The target was protein MGF 360-18R from African swine fever virus.

Target sequence: MLERLYDANIYNILSRLRPEKVRNKAIELYWVFRAIHICHAPLVLDIVRYEEPDFAELAFICAAYFGEPQVMYLLYKYMPLTRAVLTDAIQISLESNNQVGICYAYLMGGSLKGLVSAPLRKRLRAKLRSQRKKKDVLSPHDFLLLLQ

Starting minibinder sequence: SVKDLFALYMILEKALRENPDLLQKFQDIVDDSPNMTPEETIAKLEKLMDDFAAEKGTPEAKAAAASFRYLAEAFEGSEGEAVGFFTFAANH

Co-folded model of the target and the binder:
């Protein structure tokens, strides 16, 4: 996903995208956004189960973009997320300036290398590394308390 | 693809985030949407984005207006959902 954003000129995207061919996907994206916004776990899981794995990864990245830790945690618990996807979530959350998405995806195993300044990376690692466990990621509630 | 739609959404949202006067006008239209049809809401947002692009003349402003227009076309026939979708851009 992020590689396409790097390479994409807006006009390249528009030349490839045919509105009538993506209409069902637009509706699906809207429902994912809505489910993320209201934290409706059964709807998010239903969307993920019925779609291709790439769509499930997109849902996680969208949840990170919006900084919705309950949905991020749900998807983390129910599907394997590679370090690449977790790192993409950090990168997209930097674009939205969303500390929740940045820090939670980092705690889940994403990389800060090359995405933030070396001093900031070192400070975040020092603050958060003790909580970075793949098996025992902090619950959304405990994570939000940590960020206060 | 869905990823391309999300990229267009992010271009639109970034333009709103970086331009507070545009964001306020966009938000005012979505806030008024219960008093209009969804189609009327989309038409007003489209005009706002087109006027913004014409006024600024920058590649970024033109990309934002093009992104809005394309997303609106993708939702053709589902304008109620389109209003909901664009409300996320205003509120984020």
């Amino acid at each position: 996903m992020l590689e396409r954003l790097y390479d994409a000129n807006i006009y390249n995207i528009l030349s490839r995208l045919r509105p009538e061919k993506v209409r069902n996907k637009a509706i699906e994206l809207y429902w994912v956004f809505r489910a993320i916004h209201i934290c409706h776990a059964p709807l998010v899981l239903d969307i993920v189960r019925y779609e291709e794995p790439d769509f499930a990864e997109l849902a996680f990245i969208c949840a990170a973009y919006f900084g919705e830790p309950q949905v991020m945690y749900l998807l983390y618990k129910y599907m394997p997320l590679t370090r690449a996807v977790l790192t993409d979530a950090i990168q997209i959350s930097l674009e939205s300036n969303n500390q929740v998405g940045i820090c939670y995806a980092y705690l889940m195993g994403g990389s800060l290398k090359g995405l933030v300044s070396a001093p900031l990376r070192k400070r975040l690692r020092a603050k958060l590394r003790s909580q970075r466990k793949k098996k025992d990621v902090l619950s959304p509630h405990d994570f939000l308390l940590l960020l206060q | 693809s869905v990823k391309d739609l999300f990229a267009l959404y992010m271009i639109l949202e970034k333009a709103l985030r970086e331009n507070p006067d545009l964001l306020q006008k966009f938000q005012d239209i979505v806030d008024d949407s219960p008093n209009m049809t969804p189609e009327e809401t989309i038409a007003k947002l489209e005009k706002l984005m087109d006027d913004f692009a014409a006024e600024k003349g920058t590649p970024e402003a033109k990309a934002a207006a093009a992104s809005f227009r394309y997303l609106a076309e993708a939702f053709e026939g589902s304008e109620g959902e389109a209003v909901g979708f664009f409300t996320f851009a205003a509120n984020h």

All structures and binding outcomes described here came from computation, and none was measured.

## Round 1: F75N

F75N was strongly disfavored by the calculation. In the fourth helix of the binder, F75 had rested against the target's A26, I27 and Y30. With asparagine there, the binder could not be placed reliably. A small polar amide was probably a poor substitute for a ring covering this hydrophobic patch. The starting design remained the baseline.

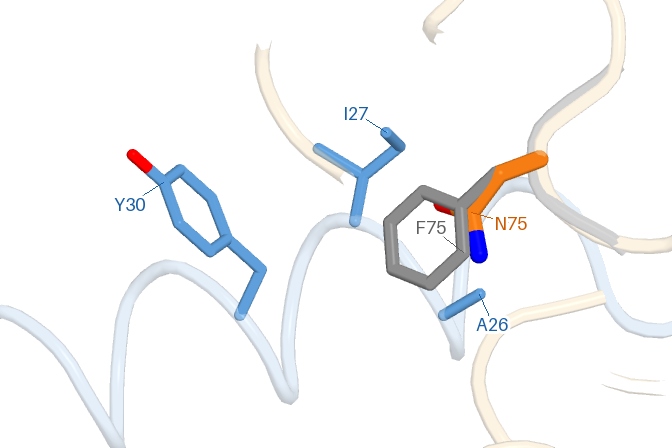
F75N laid onto the earlier pose, with the old side chain gray, the new one orange and target residues A26, I27 and Y30 blue. The close-ups each come from a single predicted structure, whose polar contacts are dashed; a bond that most other predictions lack is treated as absent in the text.

## Round 2: F88H

Predicted affinity decreased with F88H, so it was dropped. F88, in the binder's fifth helix, had touched target residues Y30, F33, R34 and H37, whereas histidine reached only F33 and H37. Although still aromatic, histidine is smaller and more polar, which likely made it less suited to burial among the target's rings.

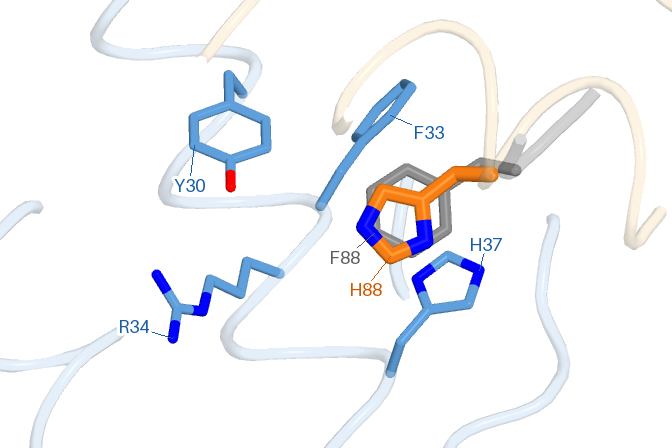
F88H beside target residues Y30, F33, R34 and H37.

## Round 3: F75I

The F75I variant was expected to be a much weaker binder and was discarded. Isoleucine kept the position hydrophobic, yet no dependable pose emerged. This suggested that the target's A26, I27 and Y30 needed more than a nonpolar partner, perhaps the reach and flat face of phenylalanine.

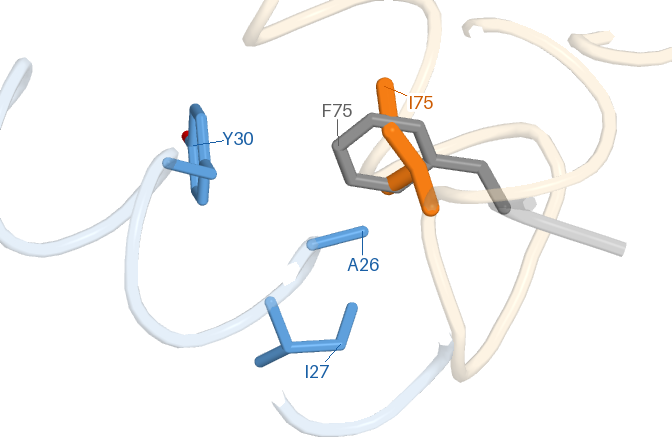
F75I laid onto the earlier pose, near target residues A26, I27 and Y30.

## Round 4: E73D

E73D left predicted affinity essentially unchanged and was not adopted. The shorter acid, in the binder's fourth helix, still touched the target's P19, but the backbone hydrogen bond to target R23 disappeared. Elsewhere, the first helix lost contacts with target I10 and I13. These interactions apparently mattered little, or their loss was offset.

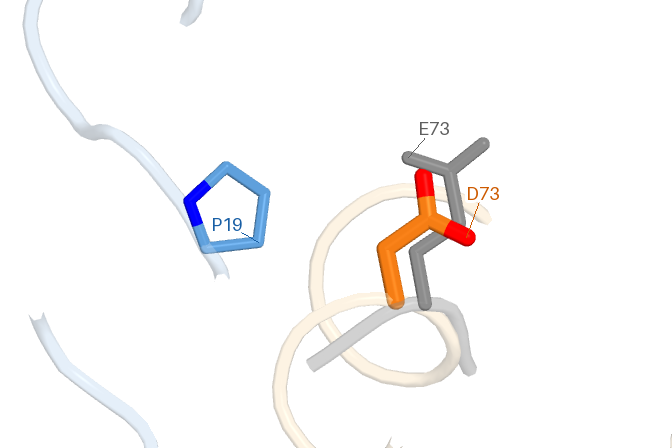
E73D next to target residue P19.

## Round 5: F75Y

F75Y was predicted to destabilize the complex severely, and F75 stayed. Tyrosine adds only a hydroxyl, but the binder's placement again became uncertain. Against the target's A26, I27 and Y30, that group may have lacked room or a hydrogen-bond partner. All three replacements were consistent with a site demanding both a particular shape and a nonpolar surface.

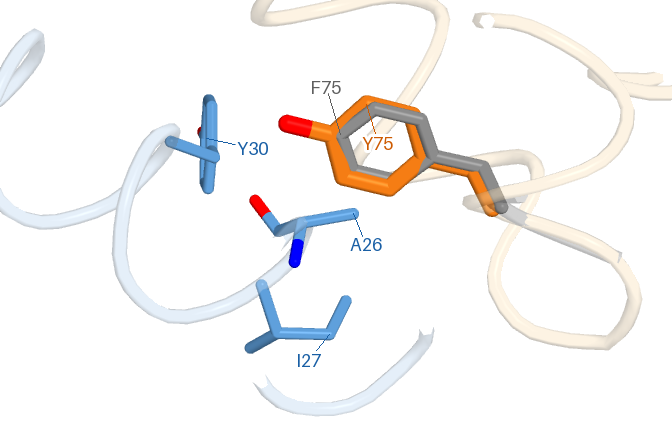
F75Y laid onto the earlier pose, near target residues A26, I27 and Y30.

## Round 6: A74L

The calculation disfavored A74L, and the baseline stood. In the binder's fourth helix, A74 had contributed a backbone hydrogen bond to target R23. Leucine kept it and added packing against target P19, V22 and A26. However, binder residues V2, R17 and E73 lost contacts with target L29, E95 and P19, respectively. The extra bulk may have shifted the binder: new local contacts did not guarantee a better overall fit.

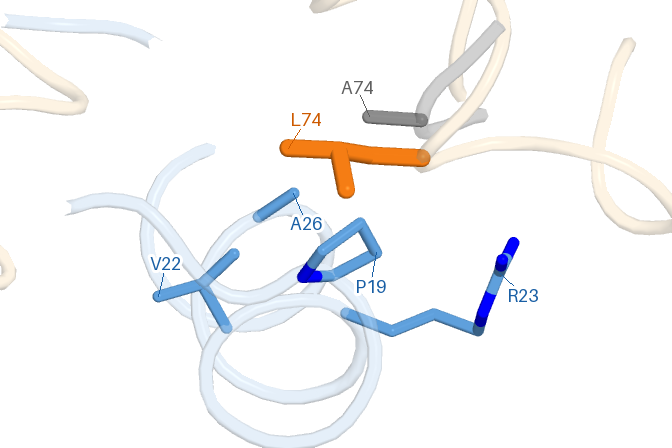
A74L among target residues P19, V22, R23 and A26.

## Round 7: F88M

With F88M, the design was expected to be a weaker binder, so phenylalanine was retained. Methionine touched the same target residues, Y30, F33, R34 and H37, while binder E13 stopped packing against target Y65. The contacts offered little explanation, though a flexible side chain may have filled the site less firmly than a rigid ring.

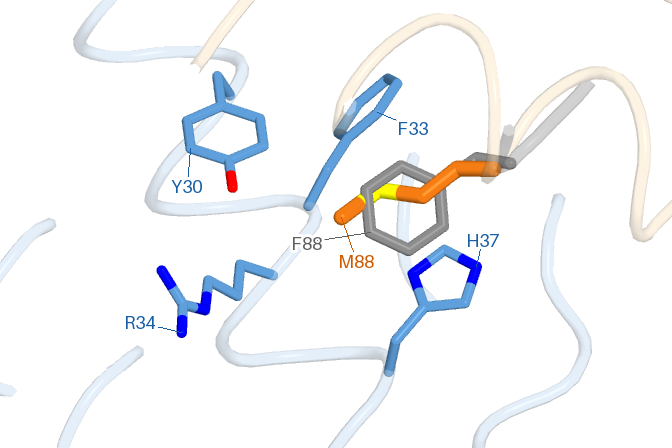
F88M beside target residues Y30, F33, R34 and H37.

## Round 8: L5R

Predicted affinity fell sharply with L5R, which was rejected. L5, in the binder's first helix, had nestled among the target's L17, V22, K25 and A26. The arginine variant had no trustworthy pose. A long, positively charged side chain was probably hard to accommodate in a mostly nonpolar pocket bordered by lysine.

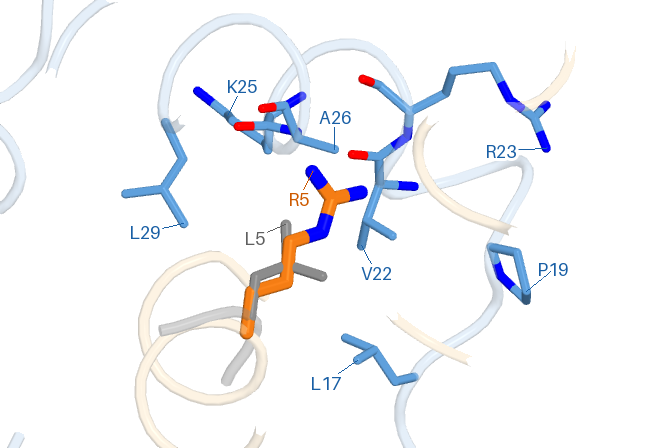
L5R laid onto the earlier pose, with target residues including L17, V22, K25 and A26.

## Round 9: V2F

V2F was predicted to stabilize the complex and became the new baseline. At the start of the binder's first helix, valine had touched target K25, L29, F55 and L58. Phenylalanine traded L29 for E28 and kept the others. Its larger ring plausibly covered more of F55, L58 and the nonpolar stem of K25. The gain came even though binder R17 lost its hydrogen bond to the backbone of target E95.

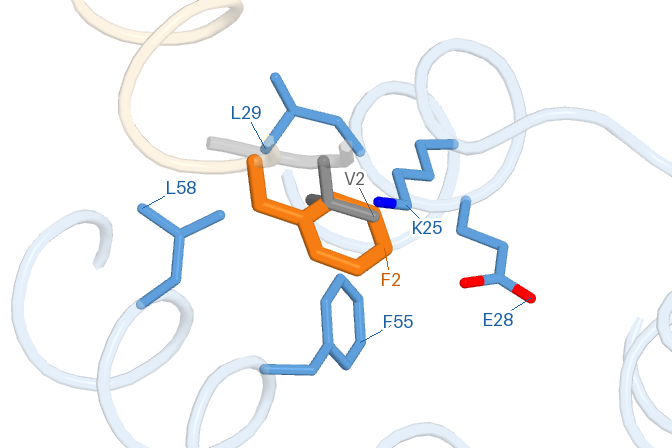
V2F among target residues K25, E28, L29, F55 and L58.

## Round 10: E13L

The calculation was indifferent to E13L, so the V2F baseline remained. In the binder's first helix, E13 had both packed against and hydrogen-bonded to target Y65. Leucine kept only the packing, while binder R17 formed a hydrogen bond to Y65 and other contacts along the helix rearranged. The glutamate's bond thus seemed replaceable.

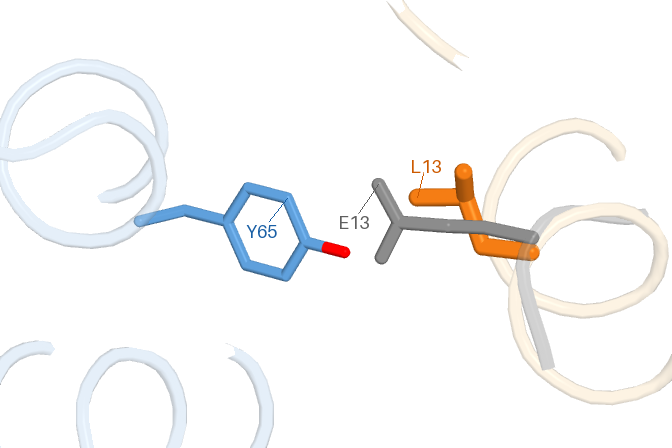
E13L near target residue Y65, with the old binder laid onto the new pose.

## Round 11: M10R

Predicted affinity increased with M10R, which joined V2F in the baseline. Methionine, in the binder's first helix, had lain against target Y65 and I92. Arginine preserved both contacts and also reached target E95, forming a salt bridge. It probably suited this site because its hydrocarbon stem could replace methionine's packing while its charged tip met an acid.

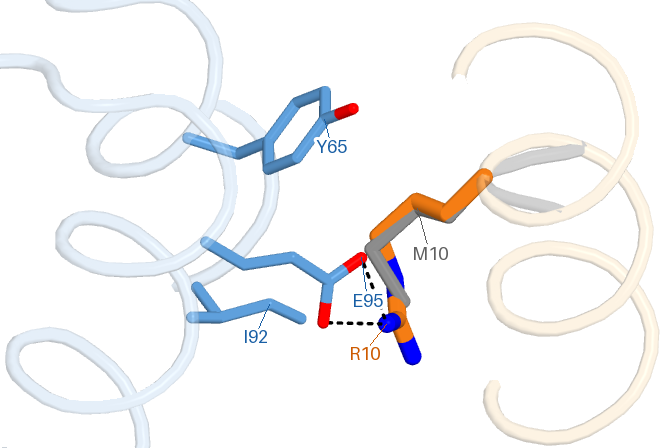
M10R with target residues Y65, I92 and E95, the old binder laid onto the new pose.

## Round 12: F88A

F88A was expected to give a far weaker binder and was set aside. Where phenylalanine had packed against the target's Y30, F33, R34 and H37, alanine only grazed H37. Reducing the side chain to a methyl group presumably left this surface uncovered, marking position 88 as an anchor.

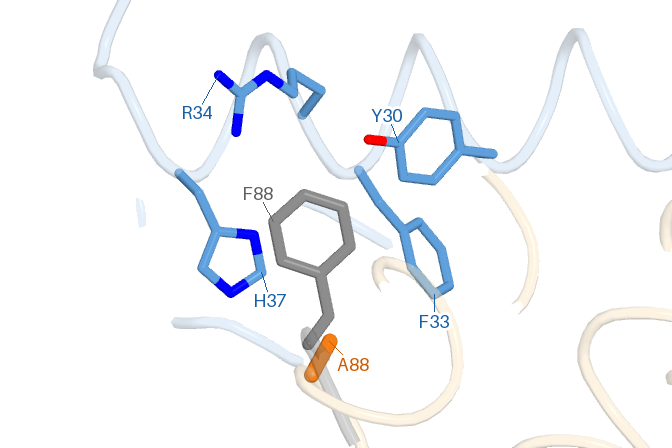
F88A beside target residues Y30, F33, R34 and H37.

## Round 13: R17K

R17K made no appreciable difference to predicted affinity, and arginine stayed. In this baseline, the binder's R17 only brushed target Y65 and E95, and lysine made similarly faint contact with target S96. Exchanging one positive residue for another at the fringe of the interface seemed to put little at stake.

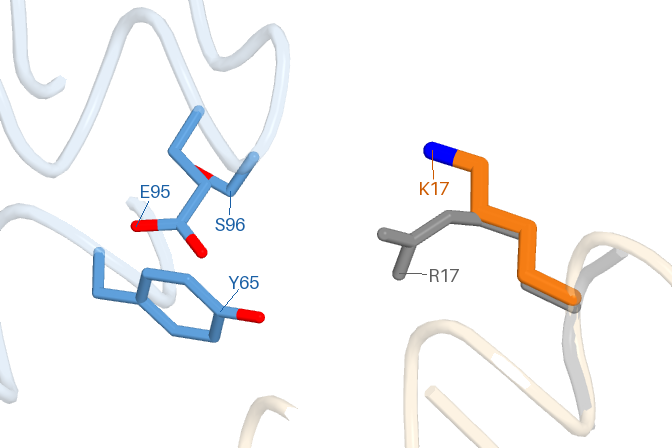
R17K near target residues Y65, E95 and S96.

## Round 14: F88I

The F88I variant was expected to bind about as well as the baseline and did not replace it. Isoleucine kept the contacts with target Y30, F33 and H37, giving up R34. An aromatic ring was therefore not essential here. Firm hydrophobic bulk may have been what mattered, since isoleucine is less polar than histidine, less flexible than methionine and larger than alanine.

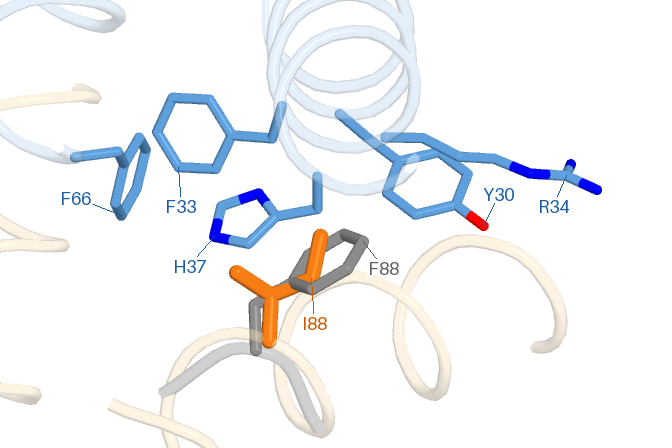
F88I with target residues Y30, F33, R34, H37 and F66.

## Round 15: E13K

E13K was predicted to destabilize the complex and was not kept. Lysine lost the hydrogen bond to target Y65 and scarcely touched its ring. The binder's fifth helix also shifted its contacts, gaining a backbone hydrogen bond to target Y30 and packing with F66 but losing packing with L29, Y30 and R34. Since leucine had been tolerated, the missing hydrogen bond alone was an unlikely cause. Lost packing, or positive charge near the binder's R10 and R17, seemed more plausible.

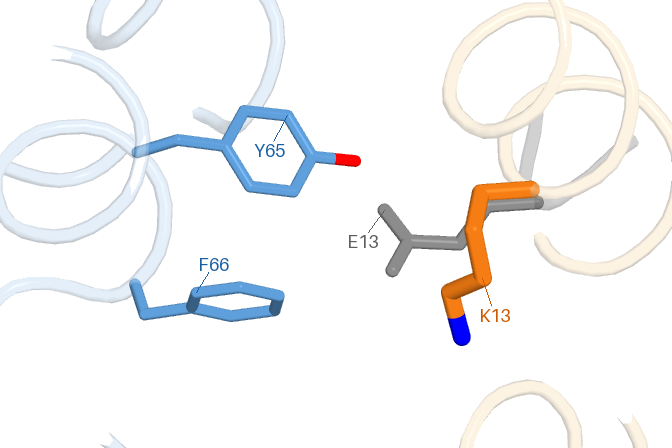
E13K near target residues Y65 and F66.

## Round 16: L5F

L5F decreased predicted affinity, so leucine remained. The binder's L5 had been touching target V22, K25 and A26, whereas phenylalanine touched A26 and L29. Binder residues F2, F6 and F85 also lost contacts with target E28, I92 and L29, respectively. The ring was probably too bulky for the leucine's pocket and disturbed its neighbors. Together with L5R, this pointed to limits on size as well as charge.

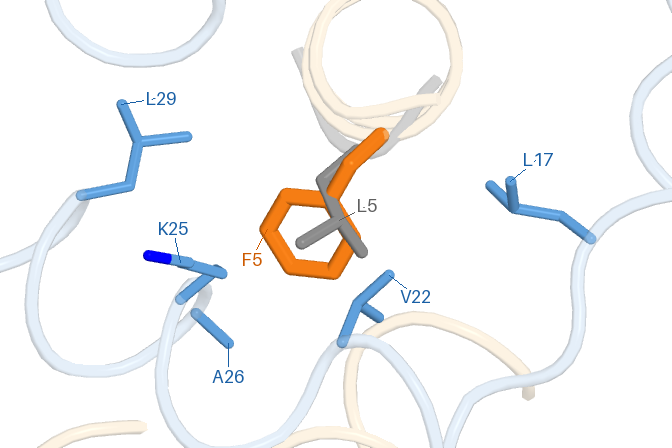
L5F among target residues L17, V22, K25, A26 and L29.

## Round 17: I11V

I11V was neither favored nor disfavored by the calculation and was not carried forward. Shortening this side chain in the binder's first helix removed its steady contact with target I10, while binder Y70 gained a hydrogen bond to the backbone of target L17. Either the lost contact was minor or the new bond compensated.

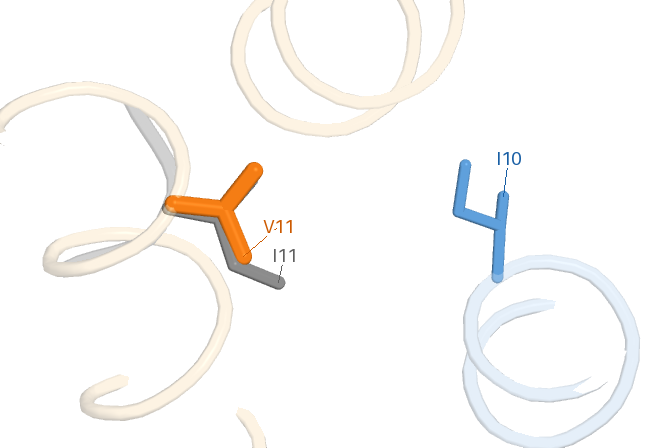
I11V near target residue I10.

## Round 18: E13R

The design carrying E13R was expected to be a weaker binder, and the baseline held. Like lysine, arginine lost the hydrogen bond and made only glancing contact with target Y65. The fifth helix rearranged in the same way, although binder Y9 now packed against Y65. The repeated pattern supported the inference that a long, positive side chain was unsuitable here.

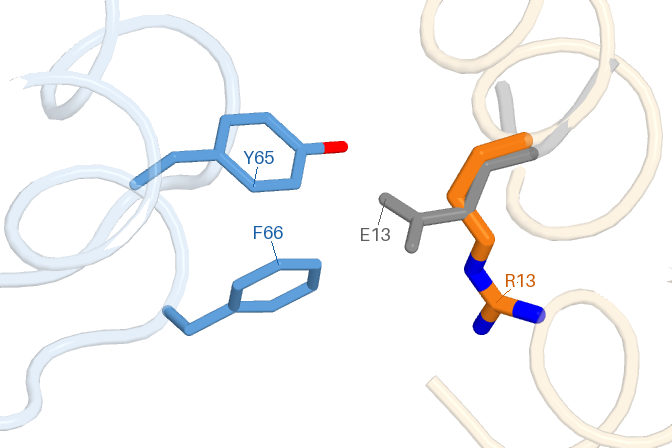
E13R near target residues Y65 and F66.

## Round 19: E76S

Predicted affinity held steady with E76S, which was not adopted. In the loop after the binder's fourth helix, E76 had engaged target R23 through a salt bridge and a backbone hydrogen bond. Serine retained only the latter. The charge pair apparently added little, perhaps because water competed for it.

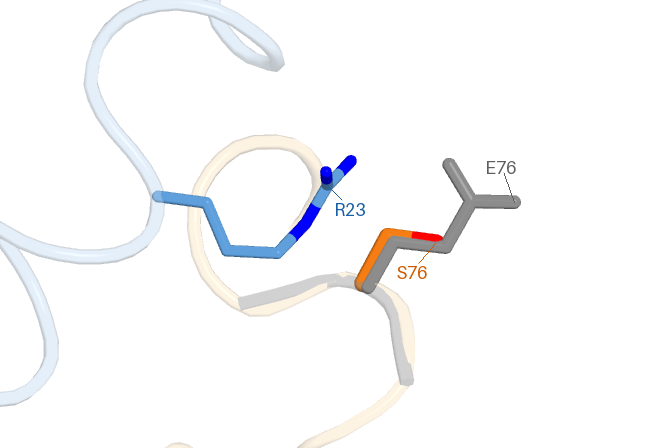
E76S next to target residue R23.

## The final design

The best design carried V2F and M10R. It was expected to be a much stronger binder than the starting design, and its interface was predicted with confidence.

Final sequence: SFKDLFALYRILEKALRENPDLLQKFQDIVDDSPNMTPEETIAKLEKLMDDFAAEKGTPEAKAAAASFRYLAEAFEGSEGEAVGFFTFAANH

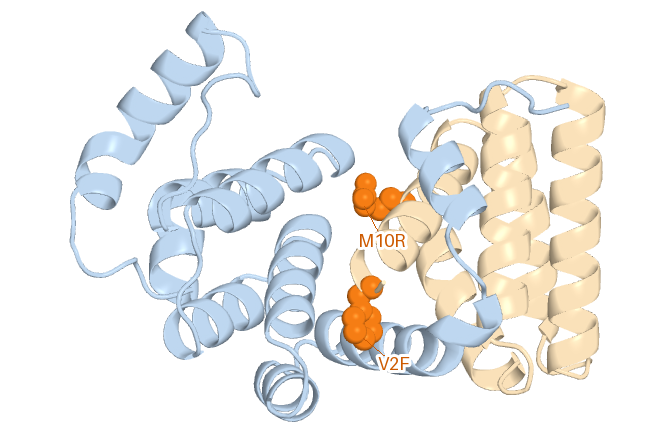
The final complex, with the target pale blue, the binder pale orange and the side chains changed by V2F and M10R as orange spheres.

## What the target wanted

The predictions favored well-fitted hydrophobic anchors at binder positions 5, 75 and 88. Position 5 preferred leucine against target V22, K25 and A26. Position 75 accepted only phenylalanine, of the residues tried, against A26, I27 and Y30. Position 88 took phenylalanine or isoleucine against Y30, F33 and H37. The binder's F6, Y9 and F85 also packed around target F33, but were never varied.

The predicted gains came from a larger aromatic side chain at position 2, beside target F55 and L58, and from arginine at position 10, which combined packing on Y65 and I92 with a salt bridge to E95. Position 13 accepted glutamate or leucine against Y65, and the substitutions tried at 11, 17, 73 and 76 mattered little.

The calculations argued against arginine or a bulky ring at position 5, positive charge at 13, leucine in place of alanine at 74, even a close analogue of phenylalanine at 75, and a small, polar or flexible side chain at 88.